Side-chain replacements in a minibinder against a thioredoxin-like protein

The target is a thioredoxin-like fold domain-containing protein from Pseudomonadota, possibly just one domain of it.

Target sequence: MTAKRKVEVFSAGCPACTDVETLVKSLACSSCEVDVLDMRDLAVAQRAKALGVRSVPAVAIDGRLAGCCVDRGVDEASLRAAGLGQP

Starting binder sequence: SPLLLAVKDKNGKVLNTFELTKFGWVDLKSGKYFFEPEAMVDEILKSGELPDSVEANDIFIKDHAYQLEVLVKHRLRQ

The predicted pose of the binder on its target:
Amino acid sequence: MTAKRKVEVFSAGCPACTDVETLVKSLACSSCEVDVLDMRDLAVAQRAKALGVRSVPAVAIDGRLAGCCVDRGVDEASLRAAGLGQP
Amino acid sequence: SPLLLAVKDKNGKVLNTFELTKFGWVDLKSGKYFFEPEAMVDEILKSGELPDSVEANDIFIKDHAYQLEVLVKHRLRQ
Repeated sequence: MTAKRKVEVFSAGCPACTDVETLVKSLACSSCEVDVLDMRDLAVAQRAKALGVRSVPAVAIDGRLAGCCVDRGVDEASLRAAGLGQP
Repeated sequence: SPLLLAVKDKNGKVLNTFELTKFGWVDLKSGKYFFEPEAMVDEILKSGELPDSVEANDIFIKDHAYQLEVLVKHRLRQ
């Protein structure tokens, strides 16, 4: 059947994180499954650690980091290059 | 032996030490208890000192150290 692109947004609930959540949701199509994960939950932090997240906000697409906040914030170009919003 | 998180600045100075107890995390400097990492971040930042890392003395709490370090550094970027 139809495979959905799994999009995980790692967030700490701050305004910068909310902006990334909004950006991701605005770019996601109907075939994207967006899940916002709260880093204040230890289980979420454990998944983020396993994916190599070093700072939040961060975005993973199909289990791979697409936007990295270490040097720069998550941006639209990086997310589109990782396949977000592509049918 | 006690399970400890050491919060350090960039020079290795210990700013706070938290011990995991059955009643939550206790900040050994203030004696206050915490259940949530965001409240621990508030306590760490009270002094105006700049934390750089959080170190665990035991593998059981390494994920807690990672979580707290990410959250405190995120707050500093704001």

All structures and effects on binding described here are computed predictions, not laboratory measurements.

The first candidate has valine in place of Ile61, a loop residue without lasting target contact, and glutamate in place of Lys62, which grazes target Lys49 from the binder's second helix. Predicted binding is improved, and both replacements enter the working design. The contacts stay much the same. A negative charge may suit the neighborhood of Lys49 better than a positive one, although the valine could also contribute.

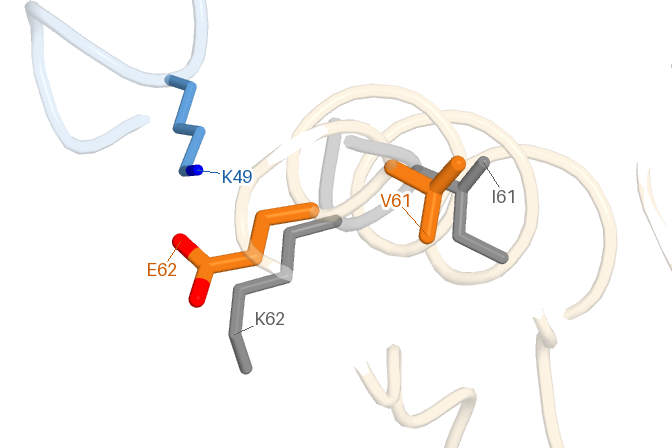
Glutamate in place of Lys62 and valine in place of Ile61, with target Lys49; old side chains are gray, new ones orange and target residues blue. The close-ups each come from a single predicted structure, whose polar contacts are dashed; the text goes by what most predictions agree on, which may be fewer bonds.

Next come isoleucine in place of Tyr66 and proline in place of Val70, both in the second helix. Tyr66 lies against target Met39, Ala45, Ala48 and Lys49 and hydrogen-bonds to the backbone of Lys49 and Val53, while Val70 rests on target Met39 and Val56. The pair is expected to reduce affinity greatly, and no reliable complex emerges. Isoleucine cannot make the tyrosine's side-chain hydrogen bonds, and proline tends to disrupt helices, so either could be responsible.

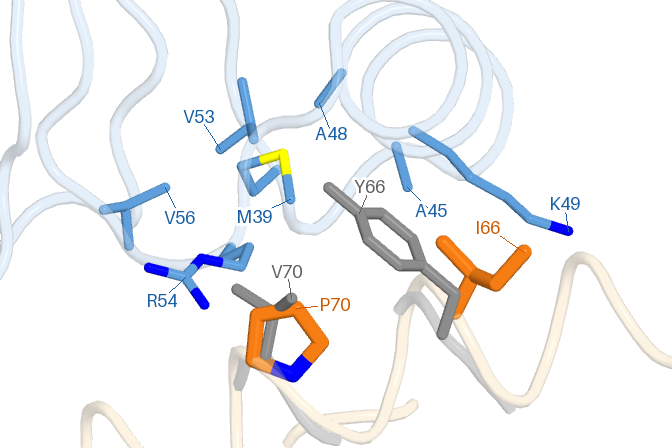
Isoleucine in place of Tyr66 and proline in place of Val70, overlaid on the earlier pose near target Met39, Lys49 and Val56.

Leucine in place of Tyr66 is paired with lysine in place of Arg77, which brushes target Ser55, Val56, Val70 and Asp71 from the end of the same helix. Predicted binding is sharply reduced, and the binder's position becomes uncertain. Losing the tyrosine's ring and hydroxyl seems a likelier cause than exchanging two positive residues at the periphery.

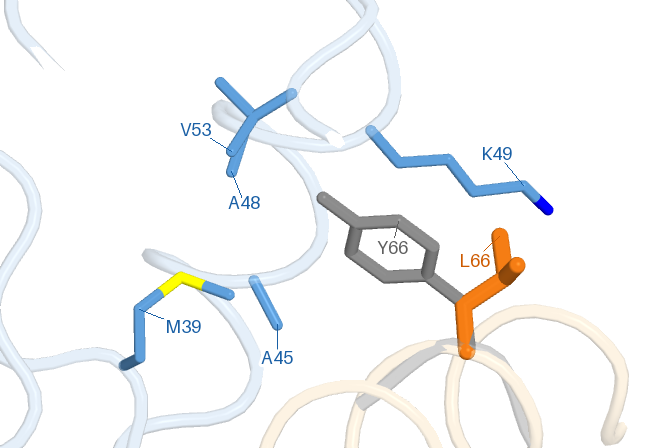
Leucine in place of Tyr66, overlaid on the earlier pose near target Met39, Lys49 and Val53.

Another candidate combines leucine in place of Tyr66 with isoleucine in place of His74. This second-helix histidine sits against target Ala12, Cys14 and Val56 and hydrogen-bonds to the Val56 backbone. The combination is computed to be highly unfavorable, with no dependable binding geometry. Both new side chains lack polar groups, suggesting that hydrophobic bulk alone serves this surface poorly.

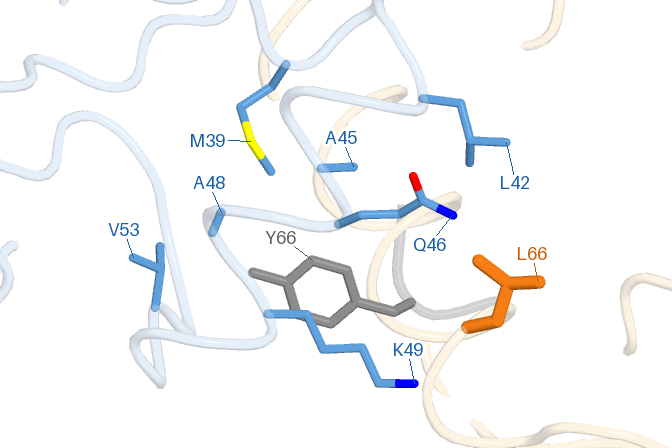
Leucine in place of Tyr66, set on the earlier pose among target Met39, Ala45, Ala48 and Lys49.

Glutamine in place of His64, a second-helix residue touching target Leu42, comes with asparagine in place of His74, the partner of target Val56. A large reduction in affinity is expected, and the binder cannot be placed reliably. Lost ring packing may matter, but the pair does not reveal at which position.

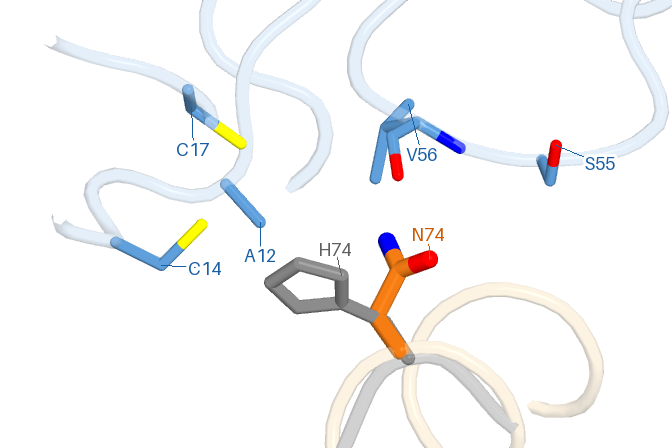
Asparagine in place of His74, set on the earlier pose beside target Ala12, Cys14 and Val56.

Asparagine in place of His74 is then joined by lysine in place of Arg77, changing two neighbors of target Val56. Predicted binding is greatly reduced. With no trustworthy structure, contacts cannot show whether one replacement or their combination is responsible.

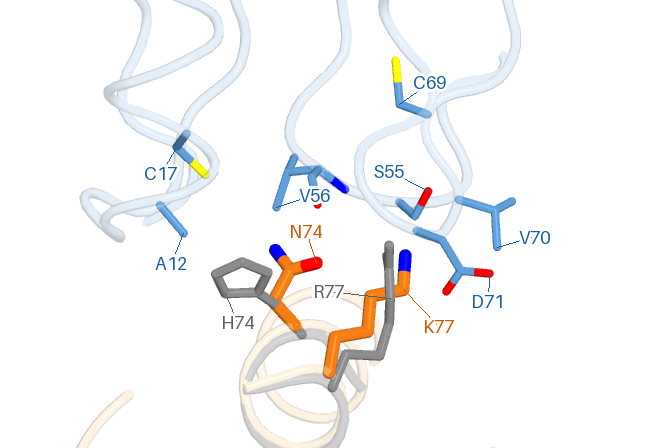
Asparagine in place of His74 and lysine in place of Arg77, overlaid on the earlier pose near target Ser55, Val56 and Asp71.

The next candidate has valine in place of Glu62, which skims target Lys49, and lysine in place of His64, which leans on target Leu42. It is computed to be strongly unfavorable and has no clear docking position. Removing a negative charge and adding a positive one may be costly near Lys49, and valine is also a weaker helix former.

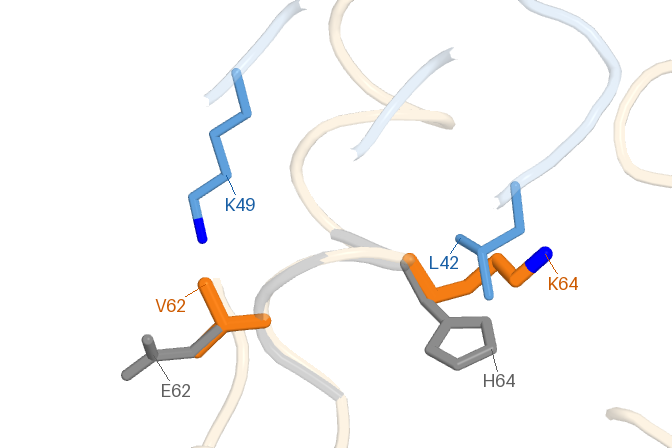
Lysine in place of His64 and valine in place of Glu62, set on the earlier pose with target Leu42 and Lys49.

Serine in place of Glu36, a loop residue with no persistent target contact, accompanies asparagine in place of His74, whose contacts are target Ala12, Cys14 and Val56. This pair is expected to enhance affinity, and both replacements join the working design. Asn74 keeps the packing and backbone hydrogen bond with Val56 but gives up Ala12 and Cys14. Binder Leu71 gains a contact with target Met39, while Ser36 makes no steady contact.

The histidine ring is therefore dispensable in this setting. The earlier losses with Asn74 may reflect its partners, Gln64 and Lys77, or Ser36 may compensate for it here. Neither replacement can take sole credit.

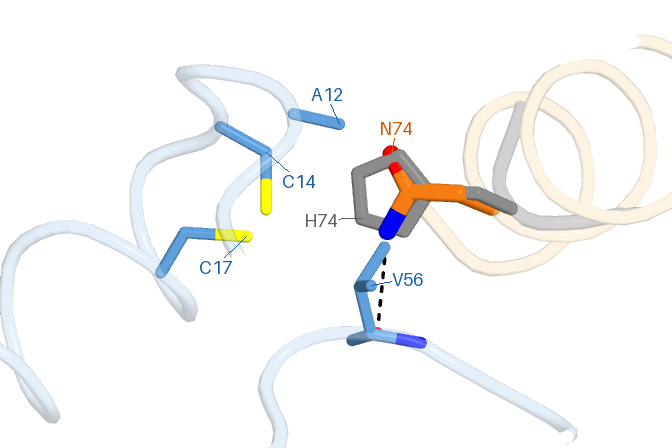
Asparagine in place of His74, with target Ala12, Cys14, Cys17 and Val56.

Now tyrosine goes in place of both Asp63 and Gln78. From the second helix, Asp63 packs against and hydrogen-bonds to target Gln46 and forms a salt bridge with Lys49; the terminal Gln78 touches target Cys14. Predicted binding is much reduced, leaving the arrangement of the chains unresolved. The lost salt bridge is a plausible cause, as is the bulk of either ring.

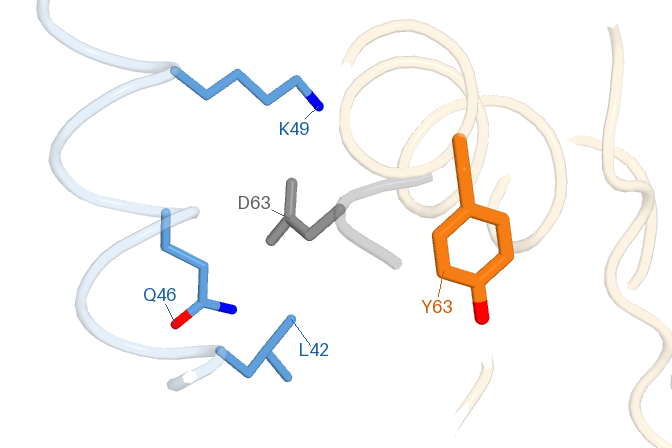
Tyrosine in place of Asp63, overlaid on the earlier pose with target Leu42, Gln46 and Lys49.

Asparagine in place of Asp63 and methionine in place of Tyr66 alter the residues that bond to the side chain and backbone of target Lys49, respectively. Together they are expected to reduce affinity severely, and no credible complex results. Asparagine keeps the aspartate's size without its charge, and methionine has no hydroxyl, so both holds on Lys49 probably weaken.

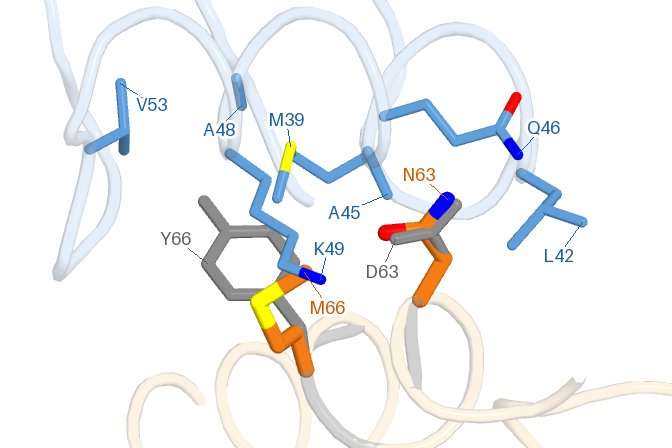
Methionine in place of Tyr66 and asparagine in place of Asp63, set on the earlier pose near target Met39, Gln46 and Lys49.

Aspartate in place of Glu38 is combined with leucine in place of Tyr66. Glu38, in the binder's first helix, lies against target Arg40 and forms a salt bridge with it. The result is computed to be very unfavorable, with the binder's placement in doubt. The shorter acid may reach Arg40 less easily, though losing the tyrosine could be enough.

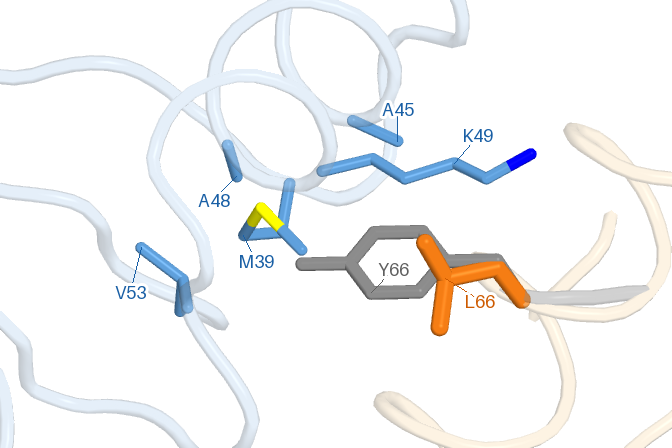
Leucine in place of Tyr66, overlaid on the earlier pose beside target Met39, Ala48, Lys49 and Val53.

Threonine in place of Pro37, another first-helix contact of target Arg40, comes with lysine in place of Glu62, beside target Lys49. Predicted binding is steeply reduced, and the new contacts are uncertain. Proline may help shape its helix against Arg40, while lysine restores a potentially repulsive charge near Lys49.

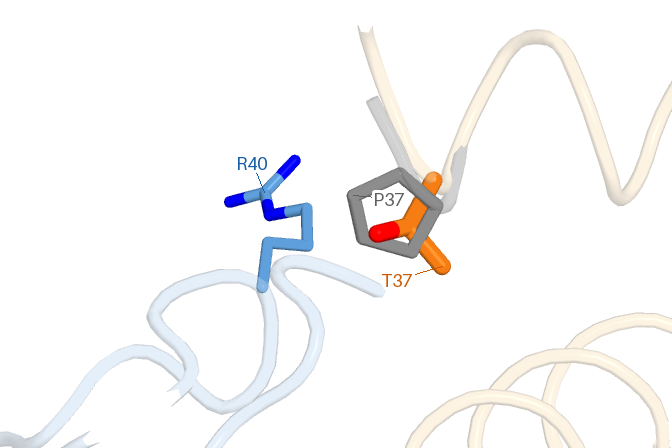
Threonine in place of Pro37, set on the earlier pose with target Arg40.

Another candidate carries tryptophan in place of Val70, which meets target Met39 and Val56, and tyrosine in place of Arg77, now in light contact with target Ser55 and Val56. It is expected to reduce affinity substantially and yields no reliable binding mode. Tryptophan may be too large for the valine's space, although its effect is not isolated.

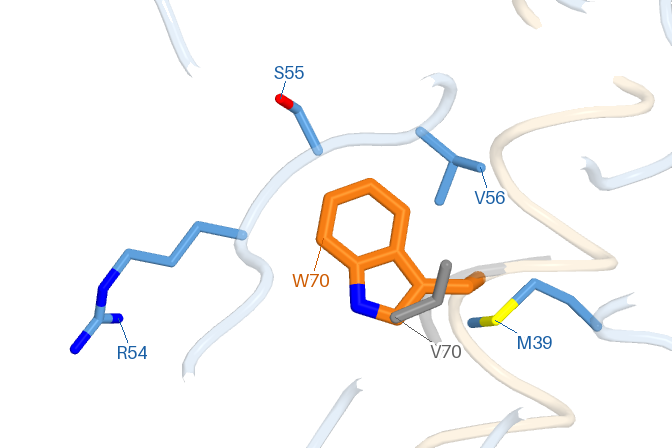
Tryptophan in place of Val70, with target Met39, Arg54, Ser55 and Val56.

Phenylalanine in place of Asn16, a second-strand residue without regular target contact, is paired with glutamine in place of Asn74, which hydrogen-bonds to the backbone of target Val56. These replacements are computed to be highly unfavorable. Gln74 touches target Cys14 and Val56 but lacks the hydrogen bond, and binder Gln78 loses its contact with Cys14. The extra methylene group probably misaligns the amide. Phe16 makes no steady target contact but could affect the binder's fold.

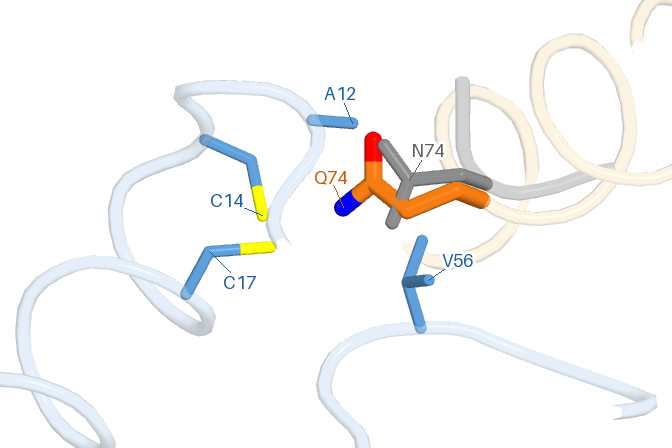
Glutamine in place of Asn74, with target Ala12, Cys14, Cys17 and Val56.

Leucine in place of Pro37 changes a contact with target Arg40, while serine in place of Asp63 changes the partner of target Gln46 and Lys49. Predicted binding is heavily reduced, with no well-defined complex. Serine cannot form the salt bridge, which may explain the loss, though removing the proline could also matter.

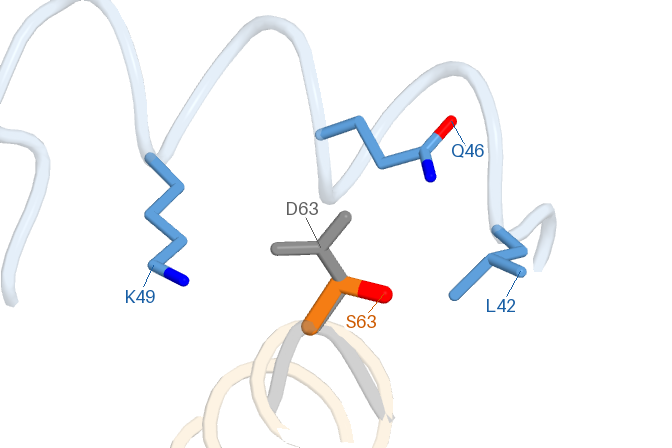
Serine in place of Asp63, overlaid on the earlier pose with target Leu42, Gln46 and Lys49.

Arginine in place of Glu62, next to target Lys49, accompanies phenylalanine in place of Tyr66, which bonds to the target backbone at Lys49 and Val53. A large reduction in affinity is expected, and the binder's orientation is unclear. Phenylalanine keeps the ring, hinting that the hydroxyl matters, but repulsion between Arg62 and target Lys49 is another explanation.

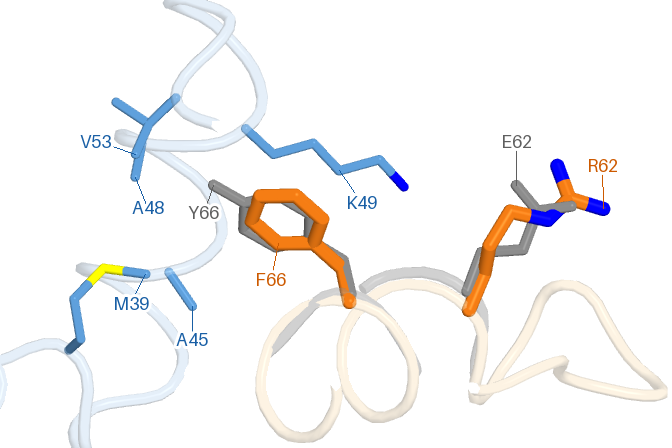
Phenylalanine in place of Tyr66 and arginine in place of Glu62, with target Met39, Lys49 and Val53.

The best design overall has serine in place of Glu36, valine in place of Ile61, glutamate in place of Lys62 and asparagine in place of His74. Its predicted binding is greatly improved over the start, and its interface is modelled with confidence.

Final binder sequence: SPLLLAVKDKNGKVLNTFELTKFGWVDLKSGKYFFSPEAMVDEILKSGELPDSVEANDIFVEDHAYQLEVLVKNRLRQ

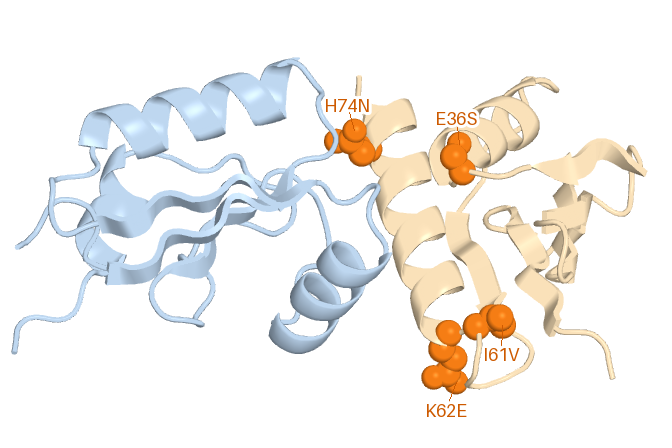
The final complex, with the target pale blue, the binder pale orange and side chains that differ from the start as orange spheres.

Against this target, the predictions favor a helix that combines compact packing with hydrogen bonds to the target backbone. Binder Tyr66 supplies a ring and a hydroxyl near target Lys49 and Val53, binder Gln67 bonds to target Met39 and Arg40, and asparagine or histidine at position 74 bonds to target Val56. The binder's aliphatic Val70 and Leu71 cover target Met39, its His64 meets target Leu42, and its Gln78 meets target Cys14.

The predictions also favor acids facing the target's positive residues: Glu38, alongside Pro37, toward target Arg40, and Asp63 and perhaps Glu62 toward target Lys49. They disfavor candidates that replace Tyr66 or Pro37, neutralize Asp63, add positive charge at 62 or 64, put proline or tryptophan at 70, or put isoleucine or glutamine at 74. Because every candidate carries two replacements, each of these single-position preferences remains an inference.